A tryptophan, the only one in its chain, sits on a strand of our target, an RNase H type-1 domain-containing protein from Paenibacillus. The binder is a helical minibinder of 73 residues. All structures and outcomes here are computed, and none has been confirmed by experiment.

Target sequence: MTTFKVYTDASSRYKAIVEDVGSERQLRKVYPSSIGAVIKDGEQVVGAISERIGFSDSNYAEFLAMYTACRYLIDHNISKVDFYADCLNLVMMVNQQIISGIPELRKLSYAILDCLNQIENYTITWIPRNSNKEAHHMAAQAFKVS

Starting binder, our first baseline: MSKLREAALELVEFLIKFIKNAKGFSPKIKKFLIESLKQFKEFLKNTKAPITPENVQEFFDDPLDFYYFYYRN

Folding the sequences together gives this model.
């Protein structure tokens, strides 16, 4: 029984389009963004994700990368996984079930948790950005095929 | 550099104690801050690579971003 390693990341292009919805609450700026993931069996890359996702903030993009990776794993019947991500909010959401009050991130959080309930065994571990270079490359590569 | 690693570990342990005893934080915020500091503590203890000032800065930016946009807004 093989435990796969999955690295996820997101990337944004800071040609900014600032979105405001009035004076009552400050919105986070959104940018053209992408997601990336690398799926490994031992040291061998056996799958990859590289997709543009339109306009997003950094937290939503990171969560979407995790969700997309989870869908990939379920579709490929991969049931034992060690996840690695450089987004602390994501890691804490999964490990401590700390859910954002922001509606779209909350919905995505529950979608991730629902996917994880379908995976036989998983872990998630926080790593710094300089340890997540392969996933970052996959996210950045999505902008090259425009 | 073990000097930066030791300093970062000391700071993390101080902050955990400070947050545990602090008033004005909700239990949910305390839990998040304390558990995130424990994640960094485990990284500092277990990584074999040299710790850089950028690693330390990167970690502390994440909890503040979460607090600002998801609990203070």
């Amino acid at each position: 029984m093989t435990t796969f390693k999955v690295y996820t990341d997101a990337s944004s292009r800071y040609k900014a389009i600032v979105e405001d919805v009035g004076s009552e609450r400050q919105l986070r700026k959104v940018y053209p963004s992408s997601i990336g993931a690398v799926i490994k069996d031992g040291e061998q890359v056996v799958g990859a994700i590289s997709e543009r996702i339109g306009f997003s903030d950094s937290n939503y993009a990171e969560f979407l990368a995790m969700y997309t990776a989870c869908r990939y794993l379920i579709d490929h019947n991969i049931s034992k996984v060690d996840f690695y991500a450089d987004c602390l909010n994501l890691v804490m959401m999964v490990n401590q079930q700390i859910i954002s009050g922001i509606p779209e991130l909350r919905k995505l959080s529950y979608a991730i948790l629902d996917c994880l309930n379908q995976i036989e065994n998983y872990t998630i571990t926080w790593i710094p950005r300089n340890s997540n270079k392969e996933a970052h490359h996959m996210a950045a590569q999505a902008f090259k095929v425009s | 550099m073990s000097k930066l690693r030791e300093a970062a570990l000391e700071l993390v342990e101080f902050l955990i104690k400070f947050i545990k005893n602090a008033k004005g934080f909700s239990p949910k915020i305390k839990k998040f801050l304390i558990e995130s500091l424990k994640q960094f503590k485990e990284f500092l203890k277990n990584t074999k690579a040299p710790i850089t000032p950028e690693n330390v800065q990167e970690f502390f930016d994440d909890p503040l971003d979460f607090y600002y946009f998801y609990y203070r807004n």

## Mutant 1

With F66Y+Y71V, the predicted hold on the target is looser than the baseline's. Binder helix 3 gains a hydroxyl at one position and loses a ring at another. Neither design can be placed reliably on the target, so contacts offer no explanation.

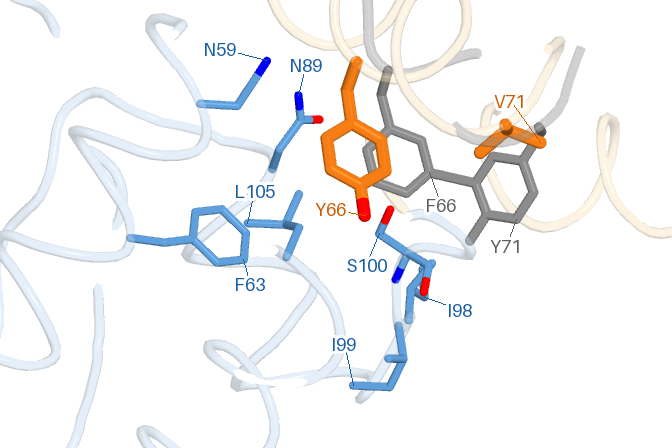
F66Y+Y71V near target Phe63, Asn89 and Ile98, with old side chains gray, new ones orange and target residues blue. Throughout, dashed lines are the polar contacts of just the one model drawn; the text counts only contacts that most of the models share.

## Mutant 2

Modelled binding after E58Y+D65L+Y68N is worse than the baseline's. Helix 3 gives up two negative charges and trades a ring for an amide, still without a definite docking position.

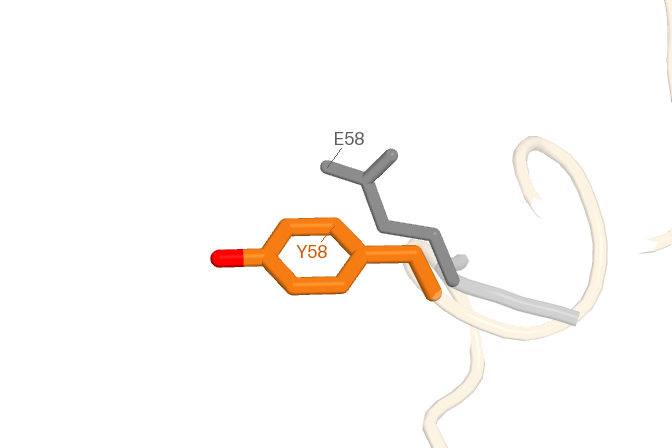
E58Y, with the old binder laid onto the new pose and no target residue close enough to draw.

## Mutant 3

With E35K+F40Q, predicted affinity falls. These substitutions reverse a charge and replace a hydrophobic ring on binder helix 2, but the placement is too uncertain to say which matters.

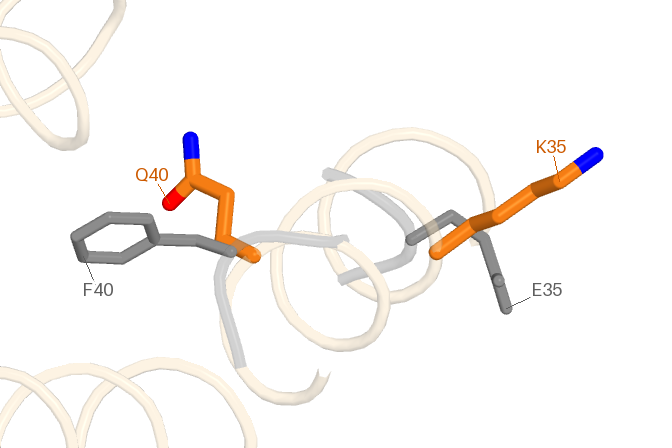
E35K+F40Q, with the old binder superposed on the new pose and no target residue in range.

## Mutant 4

E58L+F59L loosens the computed hold. Leucines replace a neighbouring acid and aromatic on helix 3, and again there are no trustworthy contacts to interpret.

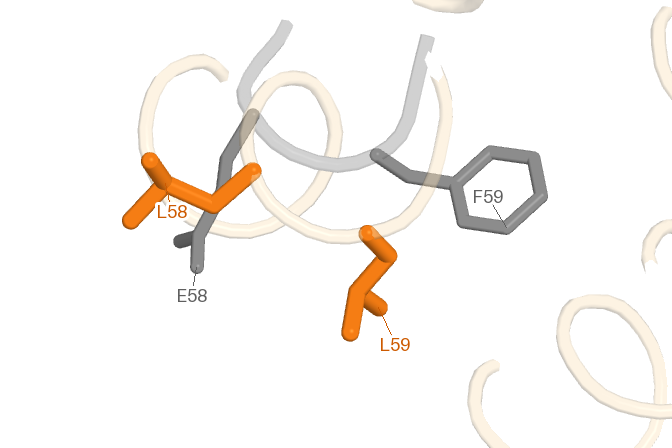
E58L+F59L, with the old binder overlaid on the new pose and no target residue nearby.

## Mutant 5

F43M+E58D is expected to bind worse than the baseline. A helix 2 ring becomes a flexible thioether and a helix 3 acid shortens, with the docking still unresolved. The starting design remains the baseline.

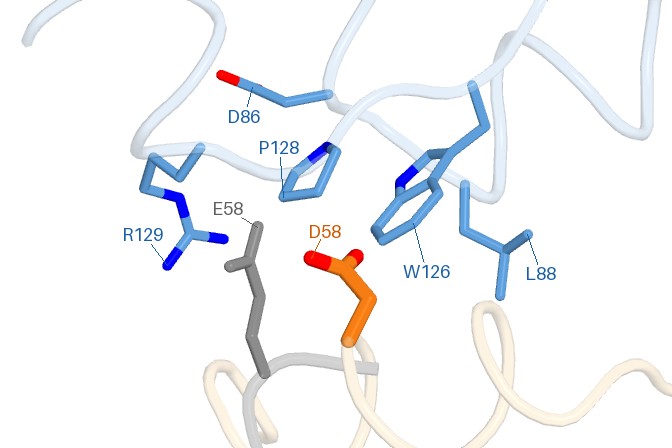
E58D beside target Trp126, Pro128 and Arg129.

## Mutant 6

With D62E+P63L+F69W, predicted affinity rises, and this becomes the baseline. The binder now has a well-defined pose. Its Glu62 and Leu63 both lie against target Leu88, and Glu62 hydrogen-bonds to that residue's backbone. Binder Trp69 makes no consistent contact.

Removing proline probably steadies helix 3, while the longer acid may reach a backbone that aspartate cannot. The three substitutions arrive together, so none gets sole credit.

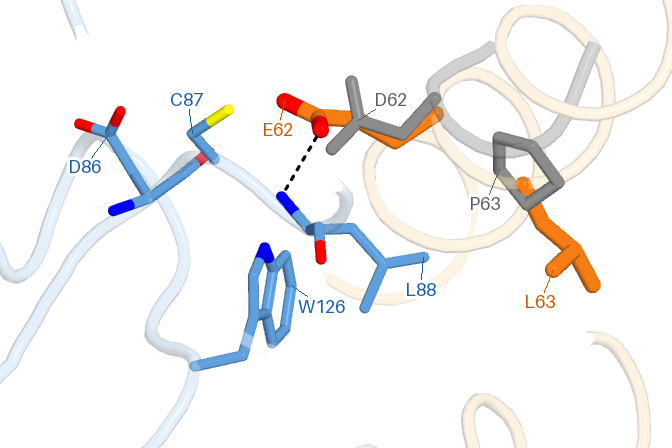
D62E+P63L beside target Asp86, Cys87, Leu88 and Trp126.

## Mutant 7

F32M+E58W+F59L has a looser predicted hold than the new baseline. Beforehand, binder Phe32 covers target Met92 and Ile98, binder Glu58 forms a salt bridge with target Arg129, and binder Phe59 meets target Leu88 and Trp126. Afterwards the pose is uncertain, plausibly because two rings and a charge pair go at once.

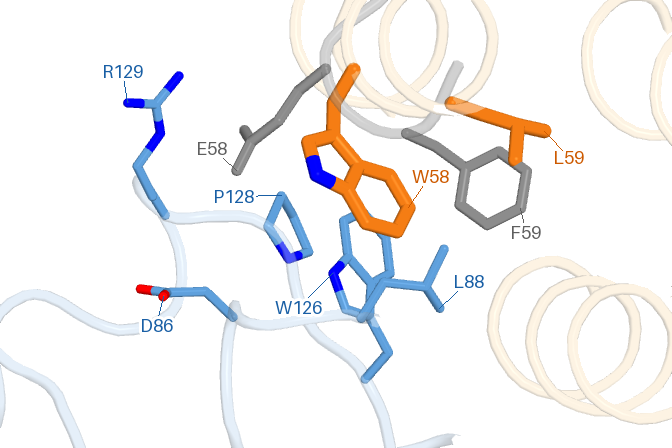
E58W+F59L laid onto the earlier pose, near target Leu88, Trp126 and Arg129.

## Mutant 8

Computed binding after S36A+E58D is far better, and both substitutions are carried forward. Binder Ala36 keeps serine's contacts with target Leu88 and Met92, a greasy patch that should suit a methyl better than a hydroxyl. Binder Asp58 lets go of target Trp126 but retains the salt bridge and backbone hydrogen bond to Arg129.

Elsewhere, binder Gln39 and Asp65 gain hydrogen bonds to the target's Trp126 backbone and Asn89 respectively, while binder Glu35 loses one to target Gln96. E58D also appeared in the unsuccessful mutant 5, so any benefit from it may depend on its neighbours.

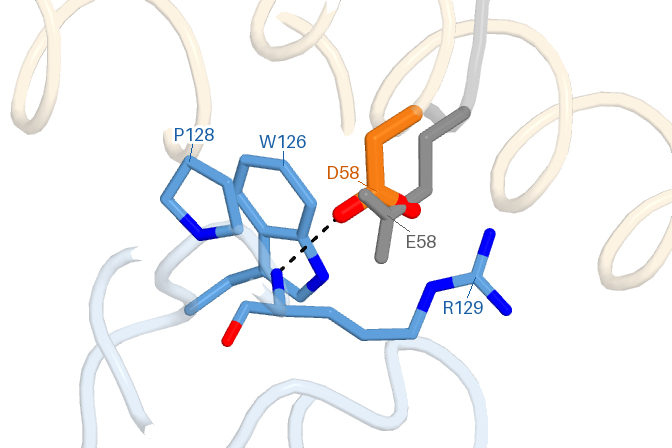
E58D beside target Trp126, Pro128 and Arg129.

## Mutant 9

With F40Y+F43Y+F66Y, predicted affinity falls sharply. Binder Tyr40 and Tyr43 keep their predecessors' contacts along target Trp126 to Pro128. Binder Tyr66, however, loses target Leu88, Met92 and Ile98, keeping only Asn89. A hydroxyl is costly to bury among hydrophobic side chains, which makes position 66 my main suspect, although binder Gln39 also loses its bond to the target backbone.

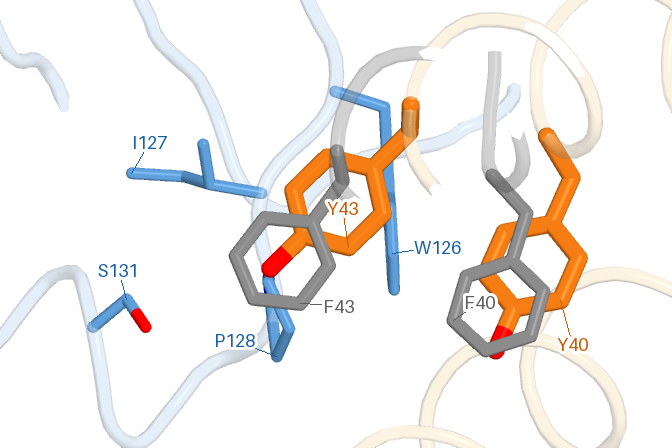
F40Y+F43Y beside target Trp126, Ile127 and Pro128.

## Mutant 10

D58P+F59V leaves the modelled hold far looser, and no reliable pose survives. Proline cannot pair with target Arg129, and valine has less reach than the ring that met target Trp126. Both are also poorer helix formers, so helix 3 itself may suffer.

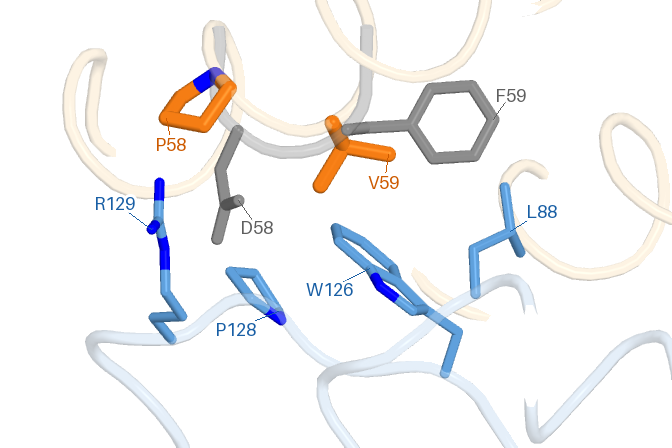
D58P+F59V laid onto the earlier pose, near target Leu88, Trp126 and Arg129.

## Mutant 11

E42Y+L64I is predicted to bind better and becomes the baseline. Binder Tyr42 rests on target Thr125, where glutamate had no lasting contact, so the ring plausibly extends helix 2's footprint along the strand. Binder position 64 has no steady partner before or after. Further along, binder Tyr70 picks up target Ile98, and binder Asn73 trades target Ser100 for Ile102.

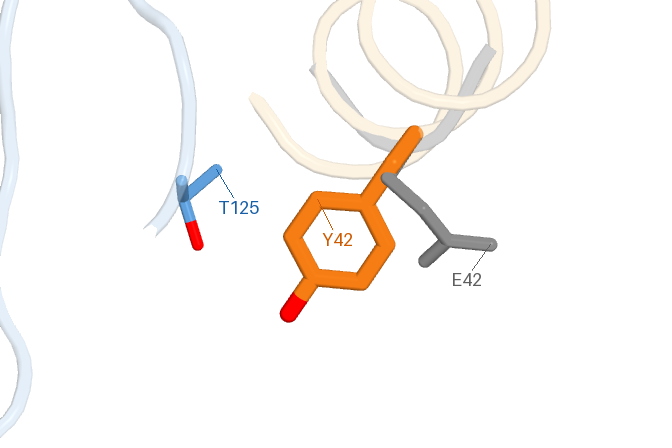
E42Y beside target Thr125.

## Mutant 12

With F43Y+N55A, computed affinity stays about where it was, and the baseline is kept. Both binder positions still touch target Pro128, and the tyrosine adds target Ile127. This edge seems tolerant, which suggests that F43Y was not the main trouble in mutant 9.

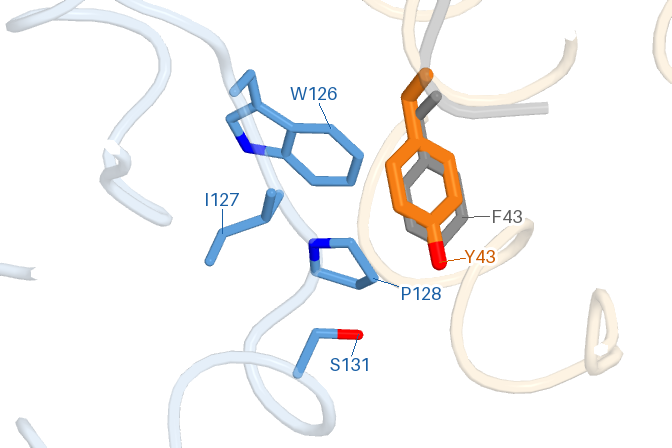
F43Y beside target Trp126, Ile127, Pro128 and Ser131.

## Mutant 13

K31R+A36M+E54I gives a much looser predicted hold. Binder Arg31 only grazes target Gln96, as lysine did, and binder Ile54 makes fuller contact with target Asn130. Binder Met36 still meets target Leu88 and Met92, but its bulk may wedge the surfaces apart. Consistent with that, binder Leu63 leaves target Leu88 and binder Asp65 loses its hydrogen bond to target Asn89.

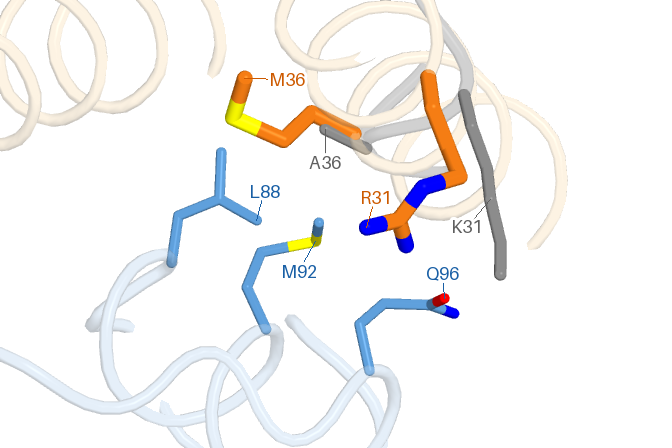
K31R+A36M beside target Leu88, Met92 and Gln96.

## Mutant 14

Modelled binding after F59L+F66D+N73Q is far worse, and the docking becomes uncertain. Binder Phe66 had spanned target Leu88, Asn89, Met92 and Ile98, a largely nonpolar surface likely to reject a carboxylate. The binder also loses its Phe59 ring from target Leu88 and Trp126, and alters its Asn73, which lay against target Gly101 and Ile102, so the blame may be shared.

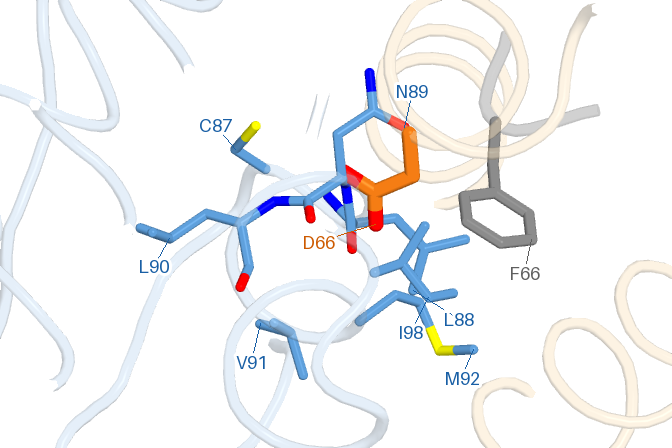
F66D laid onto the earlier pose, near target Leu88, Asn89, Met92 and Ile98.

## Mutant 15

With F40D+E62K, expected affinity falls steeply, and the binder again has no dependable placement. An acid replaces the ring that leaned on target Trp126. Lysine, a hydrogen-bond donor, probably cannot stand in for glutamate as an acceptor at the target's Leu88 backbone. Either change could account for the loss.

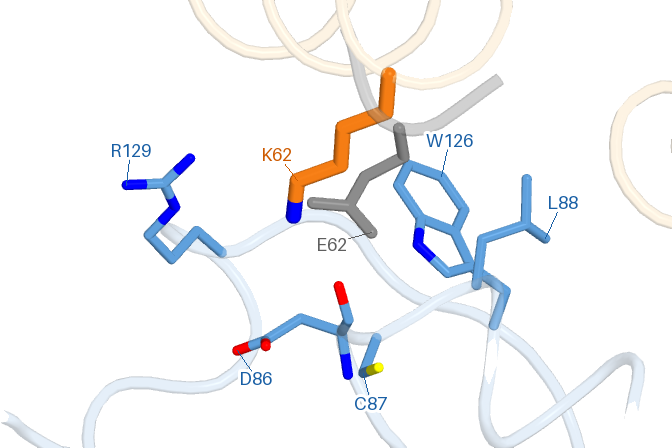
E62K laid onto the earlier pose, near target Asp86, Leu88 and Arg129.

## Mutant 16

E62S+W69M loosens the predicted hold and is not kept. Binder Ser62 still touches target Leu88 but loses the backbone hydrogen bond, presumably for lack of reach. Binder Trp69, initially without a partner, lies in this baseline against target Phe63, Asn89, Ile98 and Leu105; methionine keeps only Asn89. Binder Ala36 and Phe66 also slip off target Leu88.

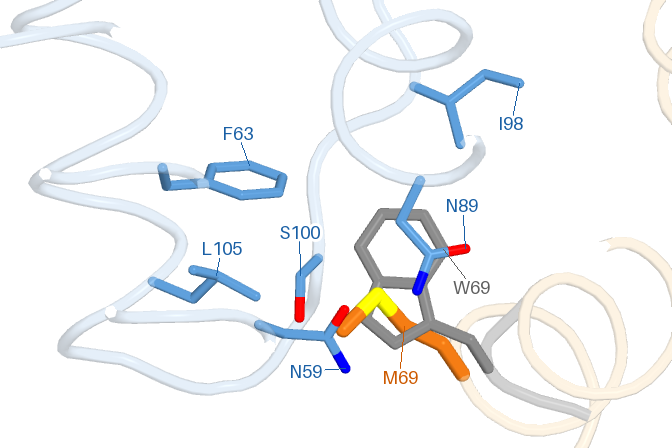
W69M beside target Phe63, Asn89, Ile98 and Leu105.

## The resulting design

The best design is mutant 11, which carries S36A+E42Y+E58D+D62E+P63L+L64I+F69W and is predicted to bind far better than the start.

Final sequence: MSKLREAALELVEFLIKFIKNAKGFSPKIKKFLIEALKQFKYFLKNTKAPITPENVQDFFDELIDFYYWYYRN

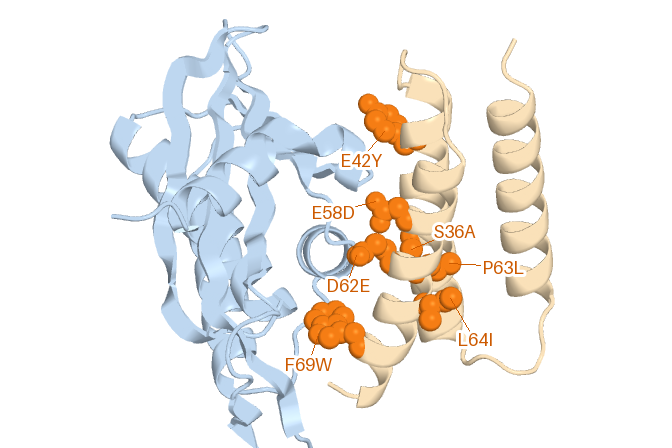
The whole final complex, with the target pale blue, the binder pale orange and side chains that differ from the start as orange spheres.

## What this target wants

The predictions favor two helices presenting a hydrophobic face to target Leu88, Met92, Ile98 and Trp126. On the binder, that means phenylalanines at 32, 40, 59 and 66, a small alanine at 36, leucine at 63 and a broad aromatic at 69, with tyrosine at 42 reaching target Thr125.

Around this face they favor well-placed polar groups: binder Asp58 for target Arg129, binder Glu62 for the target's Leu88 backbone, binder Asp65 for target Asn89, and binder Gln39 for the target's Trp126 backbone. Binder positions 43 and 55 appear more forgiving.

They argue against proline in helix 3, bulk at 36, polar or charged replacements at 40 and 66, smaller side chains at 59 and 69, and losing the acids at 58 and 62. Every mutant combines substitutions, so each of these single-position preferences remains an inference.